Tuning a minibinder against a Xylariales tautomerase-like protein

The target is a tautomerase cis-CaaD-like domain-containing protein from Xylariales.

Target sequence: MPLWEIFHTAAAFAAPLSKALLVQNITAYYVNAGLPAFYVNVLFRQMAGEDMWIGGRPAAAFPGADPEPEPLARPFVRLSIQHLAVHQPNETAMVAMCDRIDKWLSPHFEDYDWEYNIEQPPRALWRINGIIPPPSGSEAERKWVEEGRPSKWY

Starting binder sequence: DDDFDDDMDPNDELIQELIKLLVKLDKNGGSGGDTDEEIDEILALLKALNDGNDDSVKAVLEKLIELLAQLIRQRNQNRRRRRRYRDD

Computed backbone of the complex, before any changes:
């Protein structure tokens, strides 16, 4: 499971298909790596200006706000990412993955400031429909890729 | 640093070029730099990717084709609105 939680104000992703294009590109990243497409979860969390603060400044103006501190000048996007299916084994591999993600996604963020971090939670605490997901690279995982849905494999 | 360029194969580069063009077209509402040539370039990339890829990548390409169709419809609506105001 790649889980992407994307926090933003209304100023970000204003173009009508901007979210859909980002979602398809994120999905392509993992499908190219051999994961089932349904592992990819992308959740957009639109935030009111009073609910998102960076460096003590609101991310956008909101009704009744004091004029100070001023809101951020550029829209800000905050992504929280979790990887359960595959963990990078060391810091060199983690940095290389972030370098690939930076290149892969940069077209979506040219007009924004953006920040993400990636967590690698224990795979043992992951279930889909009550099923233990198959080992990475296993025949059962390849079957899940082919079928496009989870199925009992044990 | 020699590994950075070697990590992205030519297929991945085509996908990223396709995404860059679609993002640009979406920002412009299909009308800013909206020439038939830009849409033709997107279609050529989609054909090349479809001819050269497995079923998993083709599924993503089908979603991108649907998004392109939505952008073309928006472009046609915007062009009708813009032409009427300009032509009087």
């Amino acid at each position: 499971m790649p889980l992407w939680e994307i926090f933003h104000t209304a100023a970000a992703f204003a173009a009508p298909l901007s979210k859909a294009l980002l979602v398809q590109n994120i999905t392509a990243y993992y499908v190219n790596a051999g994961l089932p497409a349904f592992y990819v979860n992308v959740l957009f969390r639109q935030m009111a200006g009073e609910d998102m603060w960076i460096g003590g400044r609101p991310a956008a103006a909101f009704p009744g706000a004091d004029p100070e501190p001023e809101p951020l000048a550029r829209p800000f996007v905050r992504l929280s990412i979790q990887h359960l299916a595959v963990h990078q084994p060391n810091e060199t591999a983690m940095v290389a993955m972030c370098d690939r993600i930076d290149k892969w996604l940069s077209p979506h963020f040219e007009d924004y400031d953006w920040e993400y971090n990636i967590e690698q939670p224990p795979r043992a605490l992951w279930r889909i429909n009550g099923i233990i997901p198959p080992p990475s690279g296993s025949e059962a995982e390849r079957k899940w890729v082919e079928e496009g849905r989870p199925s009992k494999w044990y | 640093d020699d590994d950075f360029d070697d990590d992205m194969d030519p297929n991945d580069e085509l996908i990223q070029e396709l995404i860059k063009l679609l993002v640009k077209l979406d920002k412009n509402g299909g009308s800013g730099g909206d020439t038939d040539e830009e849409i033709d370039e997107i279609l050529a990339l989609l054909k090349a990717l479809n001819d050269g890829n497995d079923d998993s990548v083709k599924a993503v390409l089908e979603k991108l084709i649907e998004l392109l169709a939505q952008l073309i419809r928006q472009r046609n609506q915007n062009r009708r609105r813009r032409r009427r105001y300009r032509d009087d």

All structures and binding effects described here are computed predictions, not experimental measurements.

What happens with Q16→D in the binder's first helix? Predicted binding is greatly reduced. The glutamine hydrogen-bonds to target N25 and rests against target W104, and a shorter, charged aspartate probably serves neither well. The model cannot place this design reliably, so its new contacts are unknown.

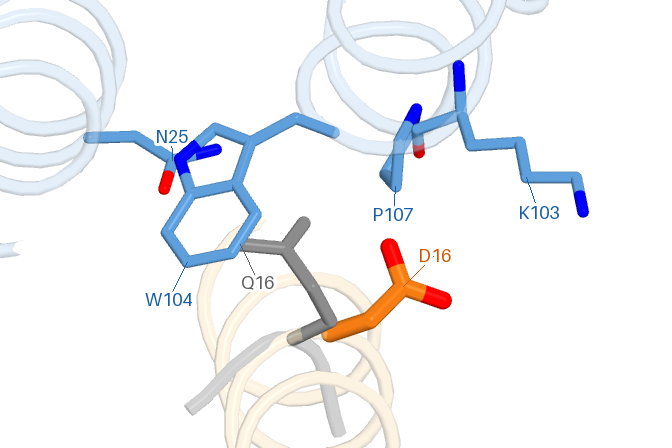
Q16→D near target N25, K103, W104 and P107, with the old side chain gray, the new one orange and target residues blue. Each close-up shows one of several predicted models, with close polar atoms joined by dashes; some don't hold up in repeat predictions, and the text doesn't count them.

How does D12→Y, a turn earlier, fare? It comes out behind in the prediction. Tyrosine lies against target K103 and W104 but gives up the aspartate's hydrogen bond to target N32, while binder M8 leaves W104. Those losses may outweigh what the ring adds.

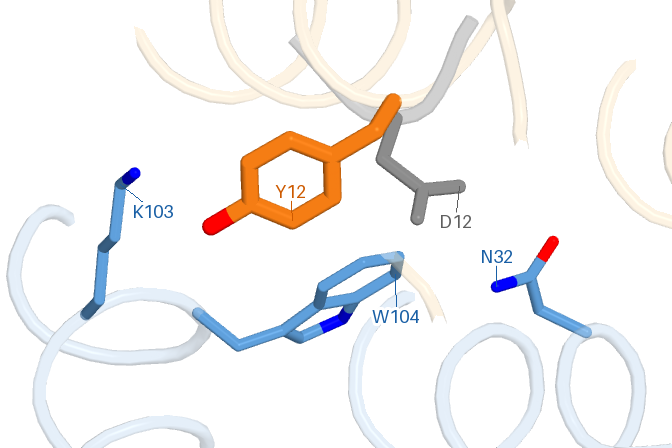
D12→Y with target N32, K103 and W104.

What about I19→G + V23→L, further along this helix? The design is far less likely to bind, by the model, and has no dependable bound structure. Binder I19 sits against target N25 and H108, whereas V23 only skims the surface. Glycine plausibly leaves a cavity and loosens the helix, though the two edits cannot be judged separately.

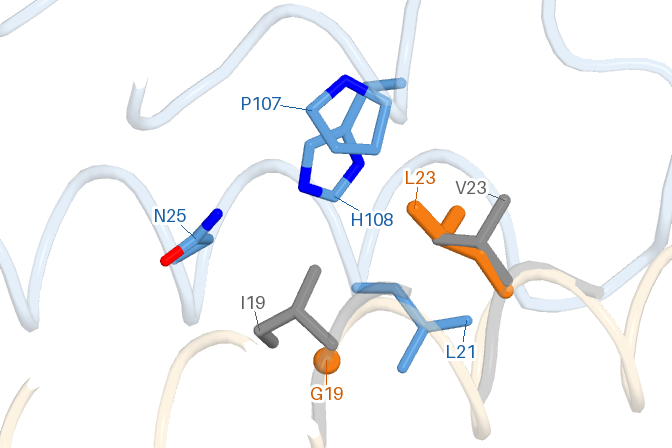
I19→G + V23→L with target L21, N25, P107 and H108.

What does I19→F do? Predicted binding is much stronger, and this design becomes the parent sequence for further edits. Where isoleucine meets target N25 and H108, phenylalanine meets Q24 and N25. Binder V23 now settles against target H108, and binder Q16 moves its hydrogen bond from target N25 to the K103 backbone. The broad ring seems to fill the space beside the target helix better.

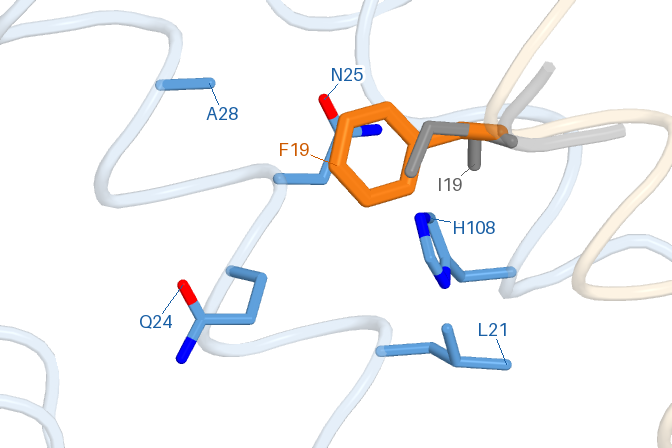
I19→F with target L21, Q24, N25, A28 and H108.

How does V23→H + S56→W, in the first and third helices, compare? It falls far behind in the prediction. Histidine keeps the contact with target H108 and hydrogen-bonds to the P107 backbone, while tryptophan covers target V31 and N32, a patch serine hardly reaches. However, binder I15 loses target W104 and binder L64 loses target Q24. The added bulk may unseat existing packing even as it makes new contacts.

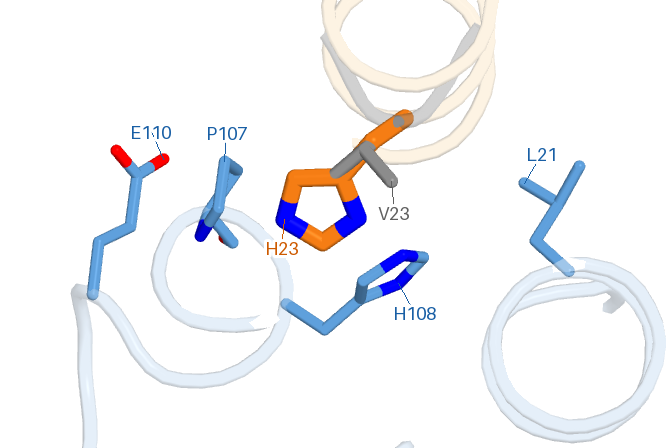
V23→H with target L21, P107, H108 and E110.

What if two side chains each gain a carbon, as in D12→E + V60→I? Predicted binding is improved, and both edits join F19 in the parent sequence. Just before this edit, binder D12 touches only target W104; glutamate adds a hydrogen bond to target N32 and a salt bridge to R100. In the third helix, isoleucine meets target T27, A28 and V31, where valine meets Q24 and A28. The backbone of binder D7 also bonds to target R100. Extra reach may help at both positions, but neither edit is tested alone.

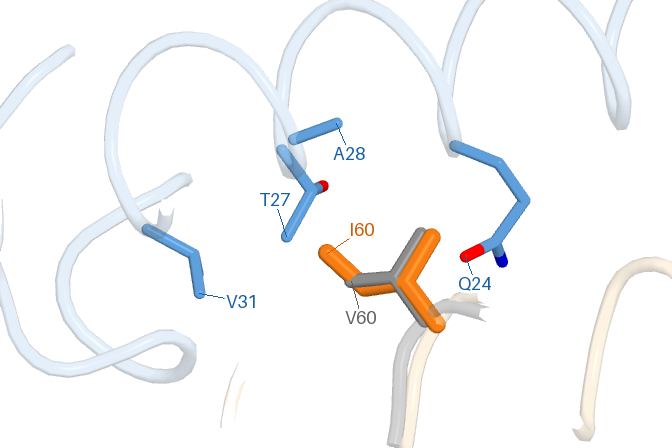
V60→I with target Q24, T27, A28 and V31.

Does L67→I in the third helix make a difference? Predicted binding is essentially unchanged, and the parent sequence keeps leucine. Both isomers cover target L17, A20 and L21, suggesting that this hydrophobic patch accepts either shape.

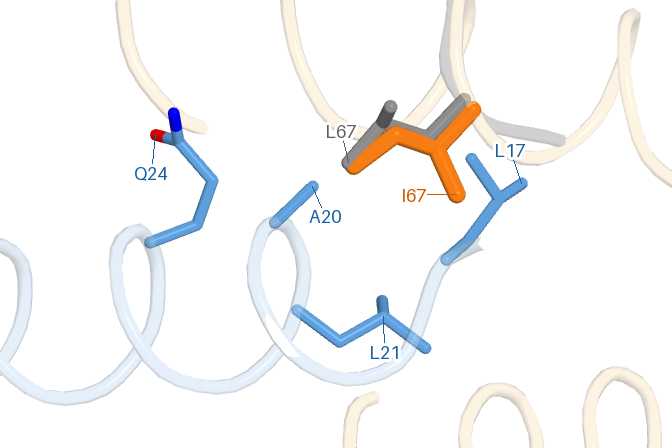
L67→I with target L17, A20, L21 and Q24.

What follows from Q77→E, further down that helix? The predicted effect is negative. Neither side chain has a lasting contact with the target. Packing shifts elsewhere, with binder L64 leaving target Q24 and binder L67 leaving target L17, but the contacts do not reveal why.

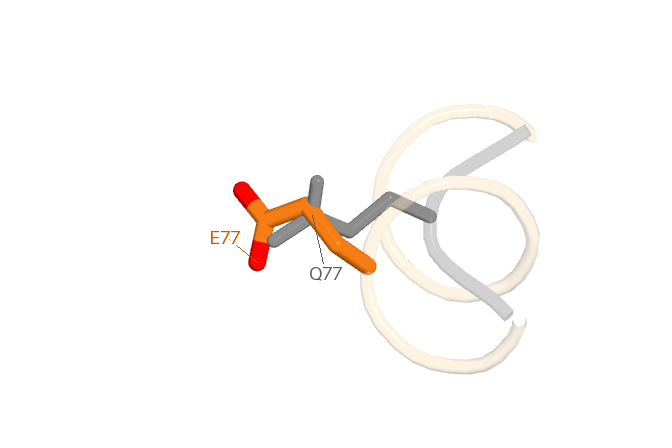
Q77→E, with no target residue near enough to show.

How do the loop edits G29→T + D54→Y turn out? Predicted binding is weaker. Neither position engages the target steadily, before or after. Binder I15 loses target W104, so an indirect effect through loop shape is possible, but the cause is unclear.

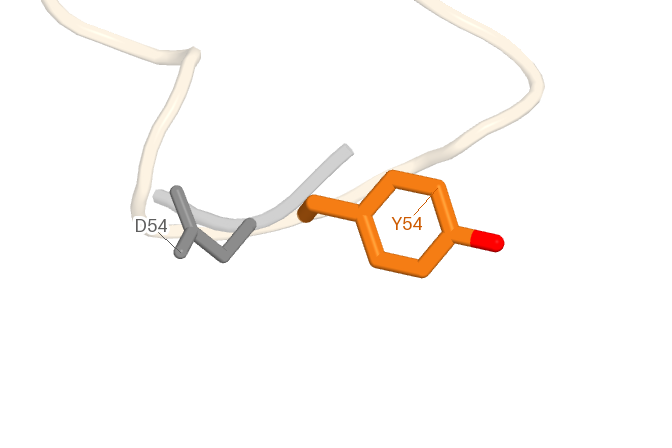
D54→Y, with the old binder overlaid on the new pose and no target residue close enough to show.

What is the effect of E12→M + D26→T, at opposite ends of the first helix? Predicted binding is sharply reduced. Methionine stays against target W104 but lacks the glutamate's links to N32 and R100. Threonine keeps only target L21, losing the aspartate's contacts with A15 and L17 and its hydrogen bonds to the L17 and S18 backbone. Either lost carboxylate, or both, could account for the drop.

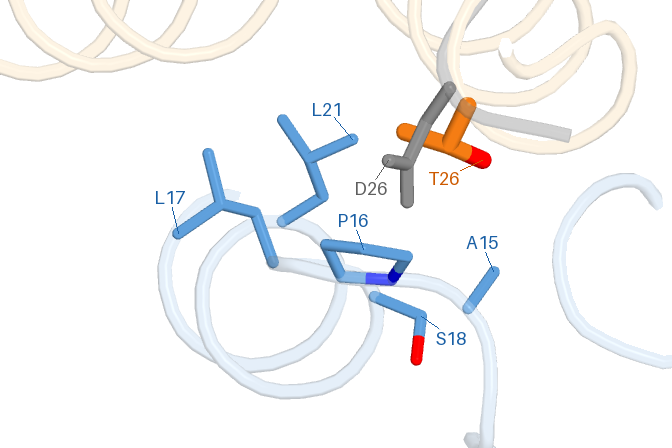
D26→T with target A15, P16, L17, S18 and L21.

And D5→L + L67→I? This design comes out about level in the prediction and is not carried forward. Binder D5, in the opening loop, only brushes target K103, and leucine there finds no steady partner. Binder I67 again preserves the contacts with target L17, A20 and L21.

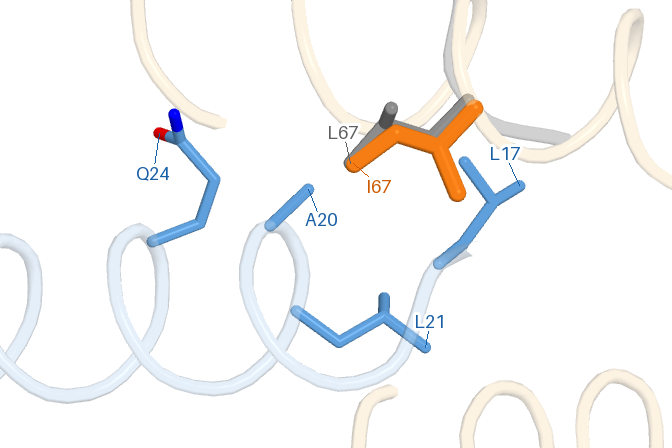
L67→I beside target L17, A20, L21 and Q24.

What does K27→M do at the end of the first helix? Predicted binding is much weaker. Lysine forms a salt bridge with D111 in a target loop, while methionine merely grazes target A15 and D111. Since the two side chains are similar in length, the positive charge is probably what matters.

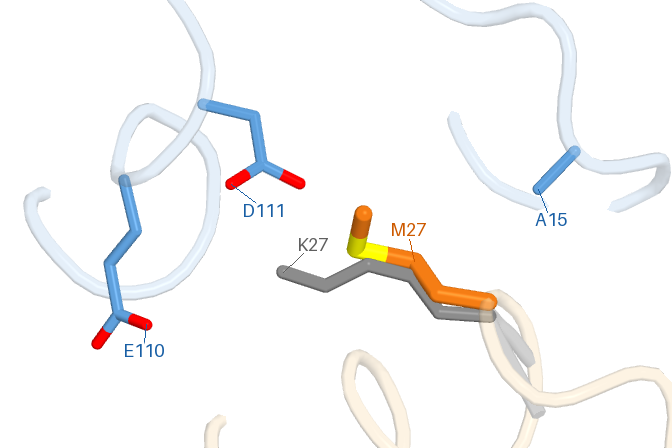
K27→M with target A15, E110 and D111.

Where does K20→P + L71→H land? It is less likely to bind, by the model. Proline retains the lysine's contact with target P107 but may distort the first helix, and binder M8 loses target K103 and W104. In the third helix, the more polar histidine nearly gives up the leucine's contact with target L17. Either edit could be responsible.

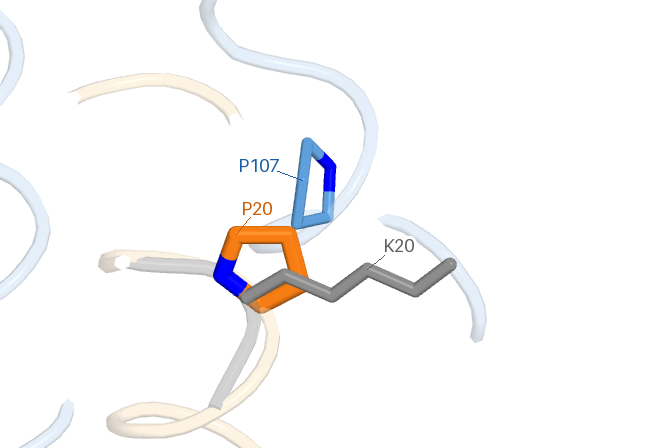
K20→P with target P107.

How about a large ring in the opening loop, with D5→W? Predicted binding stays about the same, so the parent sequence retains aspartate. Tryptophan trades a faint touch on target K103 for contact with A96, which may count for little from a flexible loop.

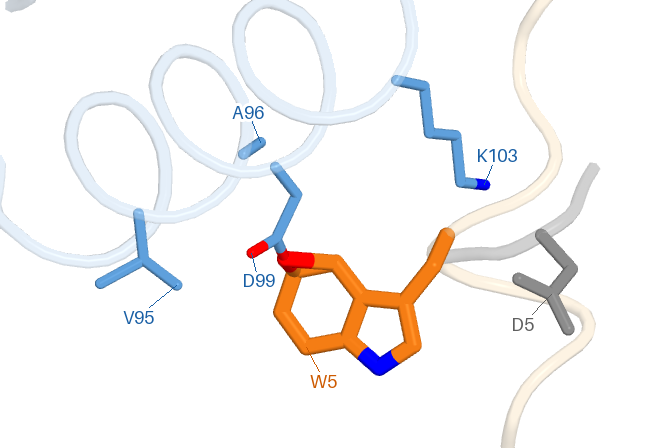
D5→W with target V95, A96, D99 and K103.

What comes of L64→M in the third helix? Predicted binding is reduced. Leucine leans on target Q24, whereas methionine holds no steady contact; binder I60 also loses target T27, and binder L67 loses target L17. The branched leucine may seat this helix better than a more flexible chain does.

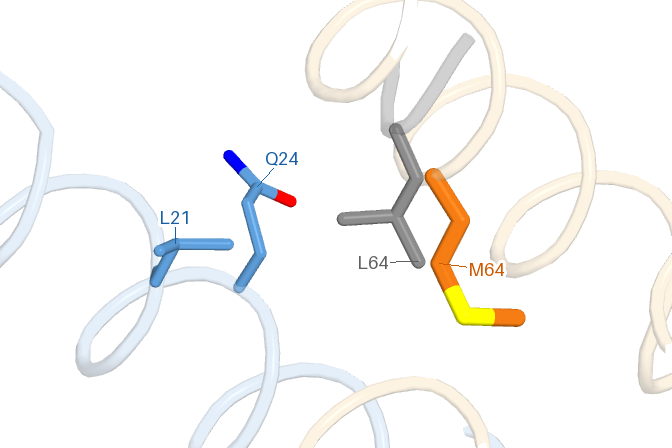
L64→M with target L21 and Q24.

What does the neighboring charge reversal, K63→E, bring? The predicted effect is roughly neutral, and lysine stays. Both residues lie against target Q24, suggesting that this contact depends little on charge.

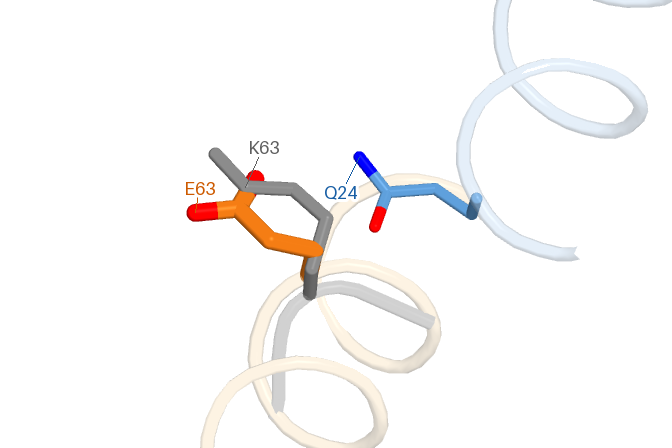
K63→E with target Q24.

How does the first helix respond to Q16→S? The design comes out behind in the prediction. Serine loses the glutamine's hydrogen bond to target N25 and scarcely reaches target K103 and W104. Together with the aspartate result, this suggests that the position needs length as well as polarity.

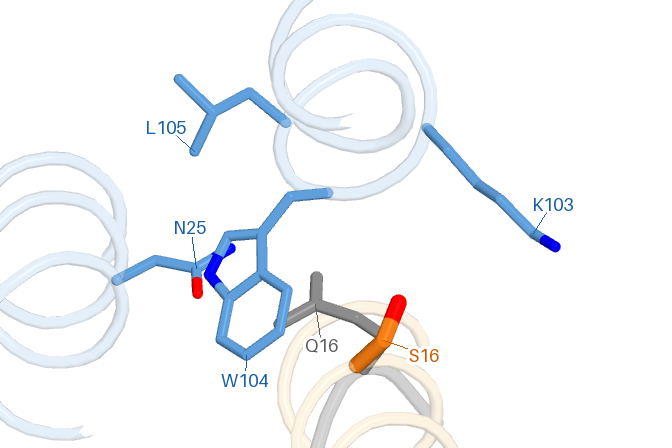
Q16→S with target N25, K103, W104 and L105.

The best design overall carries D12→E + I19→F + V60→I. Its predicted binding is much stronger than that of the starting binder, and its interface is modelled with confidence.

Final binder sequence: DDDFDDDMDPNEELIQELFKLLVKLDKNGGSGGDTDEEIDEILALLKALNDGNDDSVKAILEKLIELLAQLIRQRNQNRRRRRRYRDD

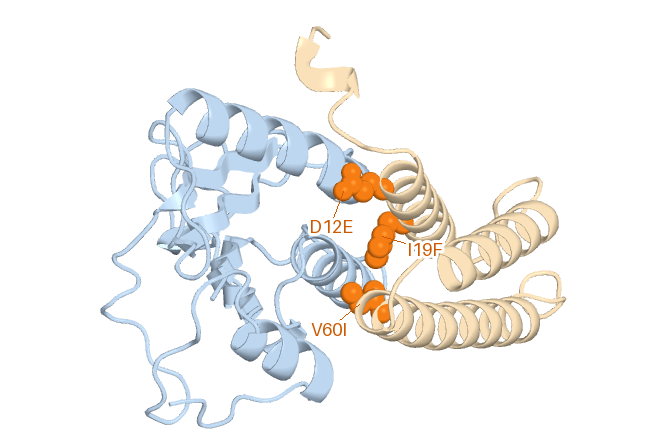
The final complex, with the target pale blue, the binder pale orange and the side chains changed from the start as orange spheres.

Against this target, the predictions favor a first helix with a hydrophobic center and polar anchors on either side. Phenylalanine at binder position 19, against target Q24 and N25, gives the clearest gain. On one side, the favored binder has Q16 reaching target N25 and W104, and E12 reaching target N32, R100 and W104. On the other, it has D26 bonding to the backbone of target L17 and S18, and a positive K27 pairing with target D111.

In the third helix, the predictions favor branched hydrophobic side chains: binder I60 over target T27, A28 and V31, binder L64 at target Q24, and binder L67 and L71 around target L17. Support for binder E12, D26, I60 and L71 comes from paired edits, so their individual roles are less certain. Binder positions 5, 63 and 67 tolerate the replacements tried without a predicted gain.

The predictions argue against shortening the polar anchors or removing their charges. More tentatively, they disfavor glycine or proline within the first helix and added bulk at binder positions 23 and 56 together. Even edits at positions with no steady target contact can weaken predicted binding.